The target is a HIT domain-containing protein from Gammaproteobacteria.

Target sequence: MAMLHPRLAADTGALGETDLCWLRWMNDQRFAWIIVVPKRDGLREWHHLPMDEQQALLAQVNDLAGQLERITDADKINIGALGNMVPQLHIHIIARYVDDPCWPGPVWGQGTPQPWADGQVPVWIAELALADGVITGGC

Starting minibinder: SEFEERLKQKKKRVFRLVLVEGSPAGARYAYQKFLAFIREEVSSPEERRVARRWTAQVEALLRKYGIIP

Here is the predicted structure of the unmutated complex.
Amino acid sequence: MAMLHPRLAADTGALGETDLCWLRWMNDQRFAWIIVVPKRDGLREWHHLPMDEQQALLAQVNDLAGQLERITDADKINIGALGNMVPQLHIHIIARYVDDPCWPGPVWGQGTPQPWADGQVPVWIAELALADGVITGGC
Amino acid sequence: SEFEERLKQKKKRVFRLVLVEGSPAGARYAYQKFLAFIREEVSSPEERRVARRWTAQVEALLRKYGIIP
Repeated sequence: MAMLHPRLAADTGALGETDLCWLRWMNDQRFAWIIVVPKRDGLREWHHLPMDEQQALLAQVNDLAGQLERITDADKINIGALGNMVPQLHIHIIARYVDDPCWPGPVWGQGTPQPWADGQVPVWIAELALADGVITGGC
Repeated sequence: SEFEERLKQKKKRVFRLVLVEGSPAGARYAYQKFLAFIREEVSSPEERRVARRWTAQVEALLRKYGIIP
């Protein structure tokens, strides 16, 4: 049974869940930042998935990236997977602005994360249109 | 044009403050700066059309989230 890595669970809030993925938001006021996590036990790398699941993952990532770009009017979308600290495969989707606190560098290892106060969530989440079959909720 | 590029960046700042940072006070300030820039810099019919369109978008966002009436 696949489980969300404890560090991912601690640092993120729930957006929803599909058959293939948990969909998460990063708890950092500095960025509109989605994390997509395939629900596959022991999965560390994109290329380890069967091809049909690689394609399904790509479709989910592309849809969310397009929505995030439209919602935020960002200058760029950054997409990446960095598994050196958390080896469970997770895909970052981050809206970037030329005046954001980390531009032009990547967000990882830059500055100080600014968590939302307890019970608060970012506004951009309400603008997402999650597909049919996506389970949304507080987790 | 230089007018359009600069106005676009001011529009983006309003969107960021509302949607990403969650700062209604910051968004109201950025909105006033957006409007002031239009008043001070618009100079052609094409620029006026762009400014009207983007003002409508900015105001729709701000009204949706109760930041302006």

Every structure and binding effect described here was computed, not measured.

## Design 1: R13M and Y65D

With R13M and Y65D, the binder was predicted to bind more weakly than the starting design. R13, in its first helix, had formed a salt bridge with the target's D99. Y65, in its third, had rested against the target's V123 and hydrogen-bonded to E127. The variant could not be placed reliably, but methionine cannot form a salt bridge, and aspartate would probably repel E127.

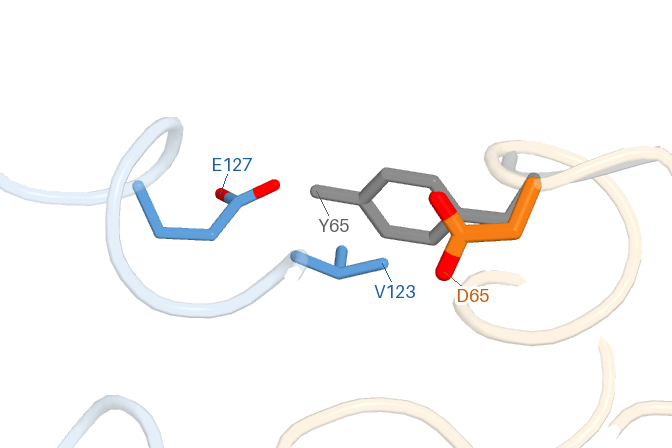
Y65D near the target's V123 and E127, with the old side chain gray, the new one orange and target residues blue. In every panel, a dashed line is a polar contact in that particular model; a bond that most other predictions lack is treated as absent in the text.

## Design 2: K12Y and F15W

The first-helix swaps K12Y and F15W were predicted to bind far more weakly. K12 had paired with the target's D73 and D75 and hydrogen-bonded to the D73 backbone, while F15 lay against D73. No dependable binding mode emerged. Lost charge or added bulk could have been responsible.

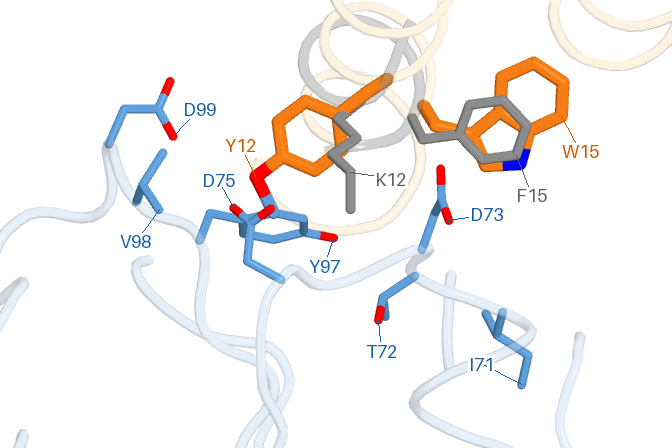
K12Y and F15W with the target's T72, D73, D75 and Y97.

## Design 3: E21L and Q32R

E21L with Q32R was predicted to bind more tightly and became the incumbent, the design to build on. Position 21, in the first helix, only grazed the target's Q29 and W116 before and after. Position 32, in the second, never held a contact.

Elsewhere, the binder's Q9 gained a hydrogen bond to the target's D75, F15 reached T72, and V20 reached Y97. K12 lost its salt bridge to D75, and R16 its hydrogen bond to the D99 backbone. The swaps may have subtly reseated the helix, or made the binder's charge better suited to an acidic site.

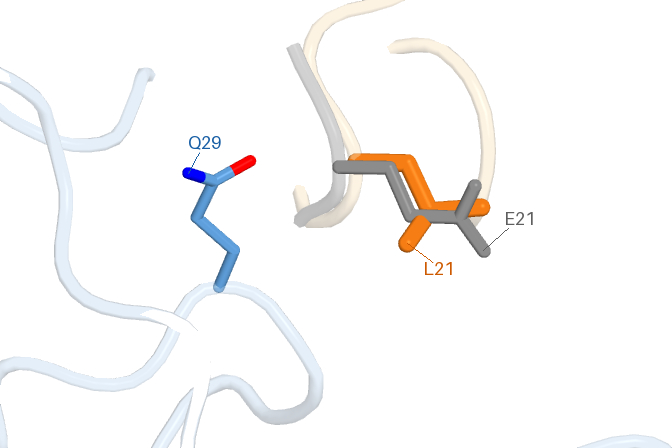
E21L beside the target's Q29.

## Design 4: K12D and Y29F

Combining K12D and Y29F gave a design predicted to bind much more weakly than the incumbent. K12 had been salt-bridged to the target's D73, hydrogen-bonded to the backbone of D73 and A74, and in contact with D75 and Y97. The binder's Y29, in the second helix, had no lasting contact. The variant's placement was uncertain, but putting aspartate among the target's aspartates was the likelier problem.

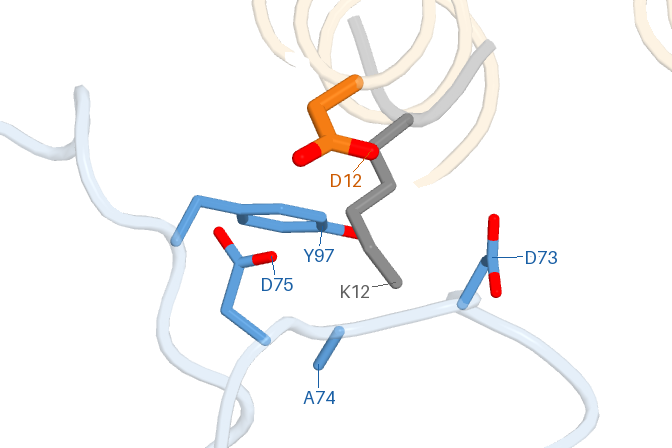
K12D with the target's D73, A74, D75 and Y97.

## Design 5: R16S and K64M

After R16S and K64M, the binder was predicted to bind far more weakly. R16 had stretched from the first helix across the target's Y97 and D100 and paired with D99. K64, in the third helix, had paired with E127. No reliable complex resulted. Serine is probably too short to cover that surface, and both swaps removed a positive charge facing an acid.

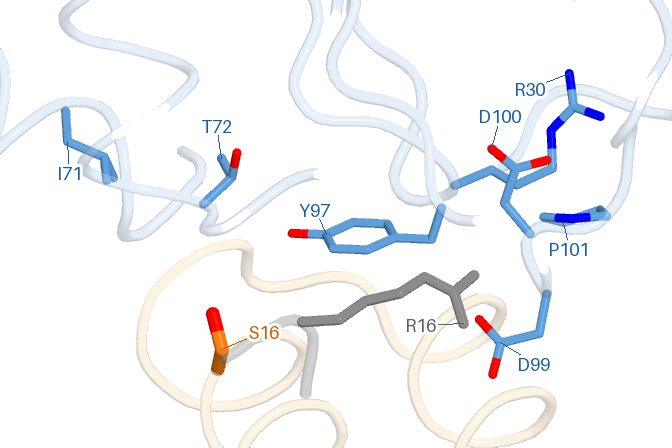
R16S with the target's Y97, D99 and D100.

## Design 6: L17A and T55S

The design carrying L17A and T55S was predicted to bind more tightly, and both swaps were kept. Neither position, in the first and third helices respectively, engaged the target steadily before or after. The binder's R16 even lost its salt bridge to the target's D99, so the contacts did not explain the gain.

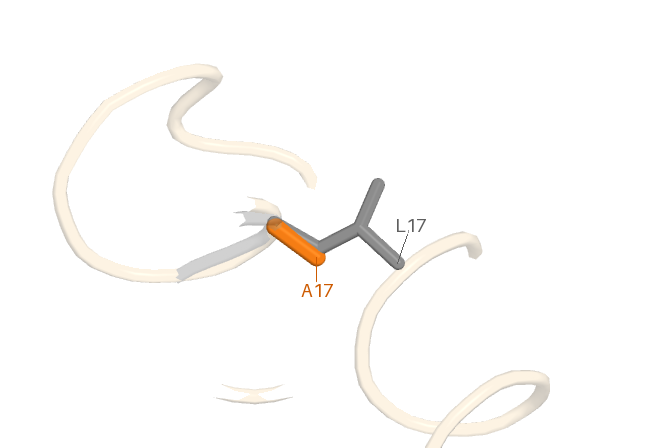
L17A, with no target residue close enough to draw.

## Design 7: F15Y and K64Y

F15Y and K64Y together were predicted to bind more weakly than the new incumbent. Tyrosine at 15 kept phenylalanine's contacts with the target's T72 and D73. Tyrosine at 64 merely brushed E127, where lysine had made a salt bridge. That lost pairing was the more visible cause, though the extra hydroxyl at 15 may also have cost something.

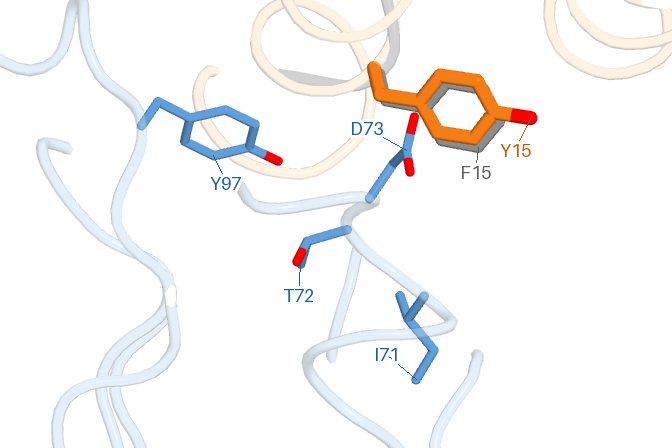
F15Y with the target's I71, T72, D73 and Y97.

## Design 8: K11S and L19K

With K11S and L19K in the first helix, the binder was predicted to bind much more weakly. Serine gave up K11's salt bridge to the target's D73. L19 had nestled against I71, V123 and W124. Lysine kept the backbone-to-backbone hydrogen bond with W124, but traded that packing for a hydrogen bond to the I71 backbone and contact with E127, including a salt bridge.

The binder's K12 regained its pairing with the target's D75 and R16 bonded to the R30 backbone, while F15 left T72 and V20 left Y97. The new polar contacts apparently could not repay the lost packing and K11 pairing.

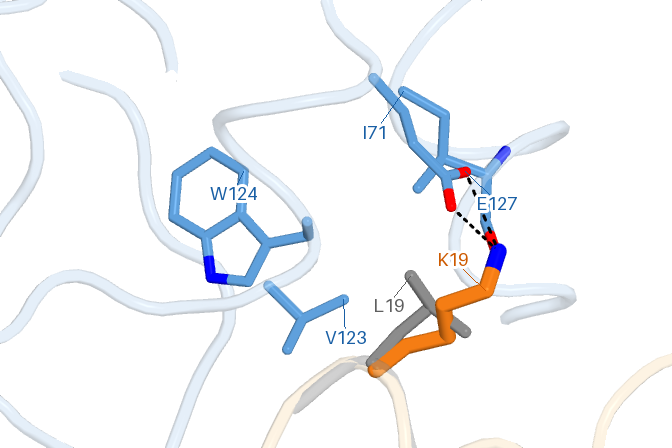
L19K with the target's I71, V123, W124 and E127.

## Design 9: K12H and F15M

The pair K12H and F15M was predicted to bind more weakly. Histidine still hydrogen-bonded to the target's D73 and lay against it and Y97, but lacked lysine's salt bridge and its reach to A74 and D75. Methionine touched D73 but no longer T72. The binder's R16 gained a bond to the target's R30 backbone, while Q9 lost D75 and V20 lost Y97. Shorter and mostly uncharged, histidine seemed only a partial substitute for lysine.

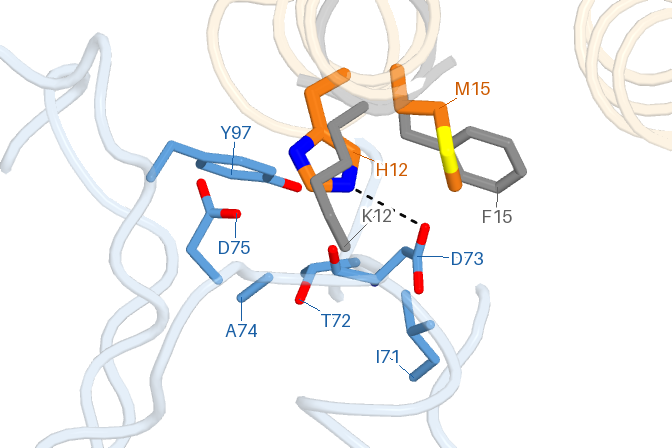
K12H and F15M with the target's T72, D73, A74, D75 and Y97.

## Design 10: V20T and Y65H

Swapping in V20T and Y65H gave a binder predicted to bind far more weakly. V20, in the first helix, had touched the target's F31 and Y97, whereas threonine kept only F31. Histidine preserved Y65's hydrogen bond to E127 but lost V123. The binder's K12 recovered its salt bridge to the target's D75. With polar contacts maintained, the result suggested that nonpolar packing mattered at one or both positions.

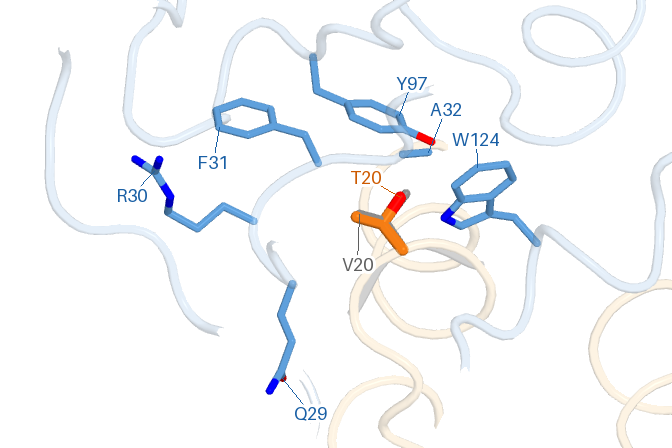
V20T with the target's F31, A32, Y97 and W124.

## Design 11: F15H and R16Y

F15H alongside R16Y was predicted to bind much more weakly. Histidine retained F15's contact with the target's D73 but not T72. Tyrosine stayed against Y97 and hydrogen-bonded to the R30 backbone, but lost arginine's contact with D100. The binder's V20 also left the target's Y97, although K12 paired with D75. Poorer packing and a lost positive charge near the acidic loop were both plausible causes.

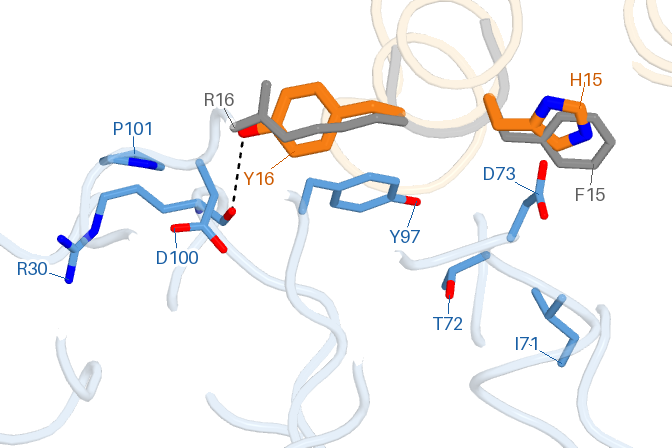
F15H and R16Y with the target's R30, T72, D73, Y97 and D100.

## Design 12: F15K and L19N

With F15K and L19N, the design was predicted to bind far more weakly. F15 had covered the target's T72 and D73, and L19 had covered I71, V123 and W124. The variant found no convincing position, probably because two nonpolar side chains a helical turn apart had become polar ones, which are costly to bury.

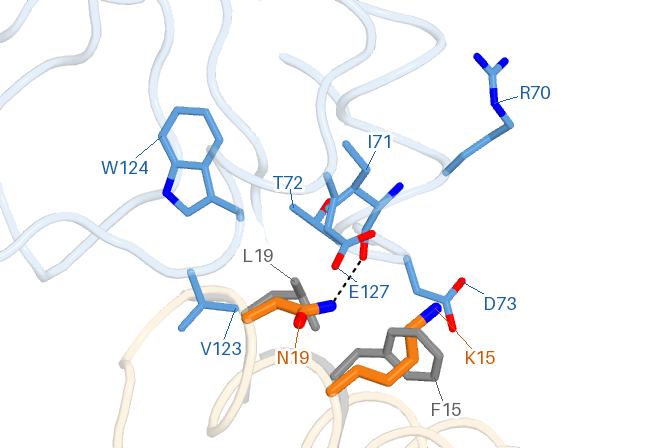
F15K and L19N with the target's I71, T72, D73, V123 and W124.

## Design 13: R13Q and V20F

The R13Q and V20F variant was predicted to bind much more weakly. R13 had paired with the target's D99, and V20 had fitted against F31 and Y97. The new contacts could not be established. Glutamine lacks the charge, and phenylalanine may have been too large for valine's space.

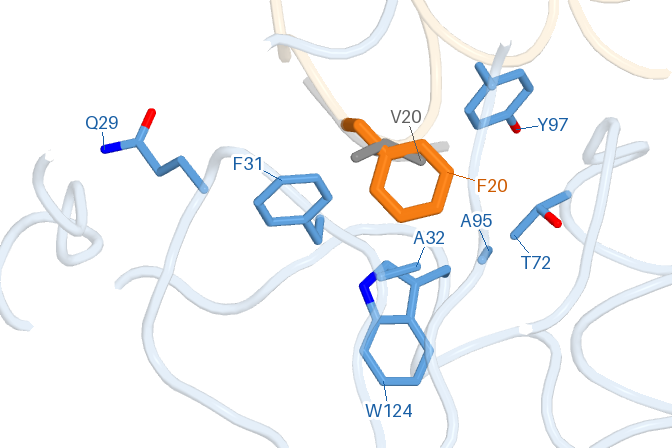
V20F, laid onto the earlier design's pose, with the target's F31, A32, Y97 and W124.

## Design 14: R6E and S23D

R6E and S23D yielded a design predicted to bind more tightly, which became the incumbent. Neither position 6, in the first helix, nor 23, in the following loop, held a target contact before or after. The contacts left the gain unexplained, but it indicated that extra negative charge was acceptable away from the interface.

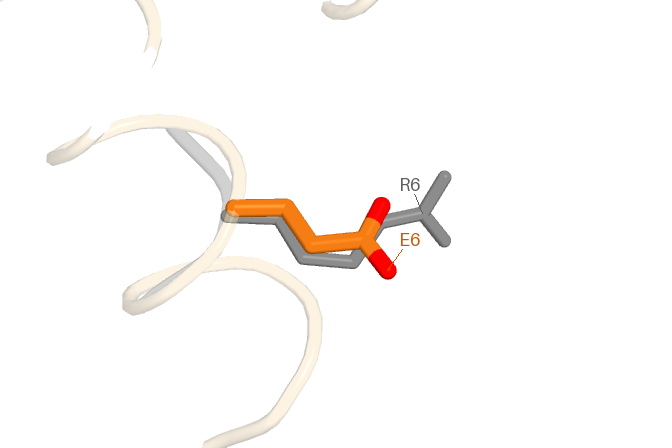
R6E, with no target residue close enough to draw.

## Design 15: R13L and K64M

With R13L and K64M, the binder was predicted to bind far more weakly than that incumbent. Nonpolar side chains replaced the partners of the target's D99 and E127, and the complex could not be modelled with confidence. Every swap tried at 13 or 64 had removed a positive charge and accompanied a predicted loss, suggesting that these salt bridges mattered.

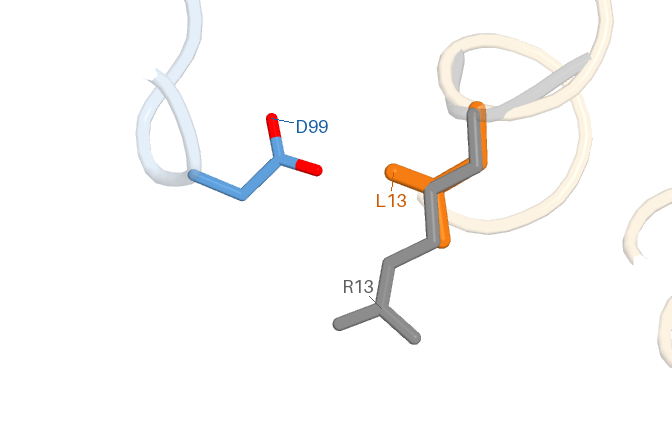
R13L beside the target's D99.

## Design 16: K11Y and Y65R

Pairing K11Y with Y65R gave a design predicted to bind much more weakly. K11 had formed a salt bridge with the target's D73, while Y65 had lain against V123 and hydrogen-bonded to E127. No trustworthy arrangement emerged. Arginine could in principle pair with E127, but that evidently did not offset removing the ring and the charge at 11.

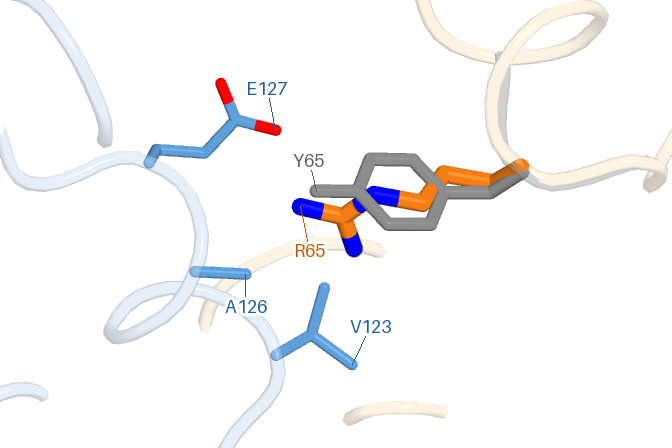
Y65R, laid onto the earlier design's pose, with the target's V123, A126 and E127.

## What the predictions favor

Design 14 was the best overall, predicted to bind far more tightly than the start. It carried R6E, L17A, E21L, S23D, Q32R and T55S.

Final sequence: SEFEEELKQKKKRVFRAVLVLGDPAGARYAYRKFLAFIREEVSSPEERRVARRWSAQVEALLRKYGIIP

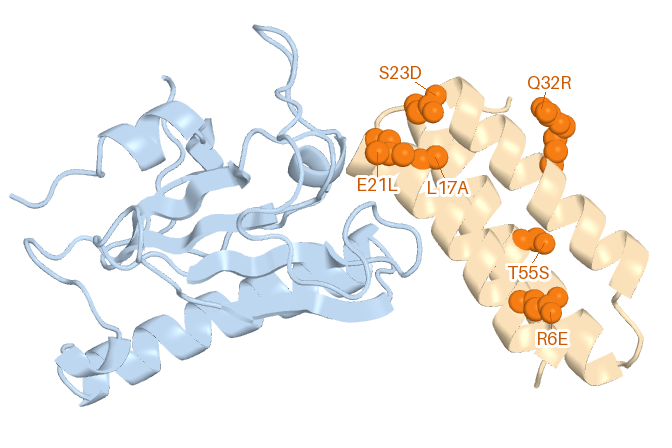
The final complex, with the target pale blue, the binder pale orange and side chains that differ from the start as orange spheres.

All retained swaps lay at or beyond the edge of the interface. Because swaps always came in pairs, the preferences at individual positions are inferences.

The predictions favor long, positive binder side chains facing the target's acids: K11 and K12 at D73, R13 at D99, R16 along Y97 and D100, and K64 at E127. Beside these, they favor closely fitting nonpolar groups: F15 on the target's T72 and D73, L19 on I71 and W124, and the small V20 against F31 and Y97. Y65 supplied both a ring for the target's V123 and a hydrogen bond to E127, and Q9 added a hydrogen bond to D75.

The predictions argue against neutralizing or reversing those positive charges, making positions 15, 19 or 20 polar, adding bulk at 15 or 20, and replacing tyrosine at 65. They also disfavor giving up nonpolar packing for a new salt bridge or hydrogen bond.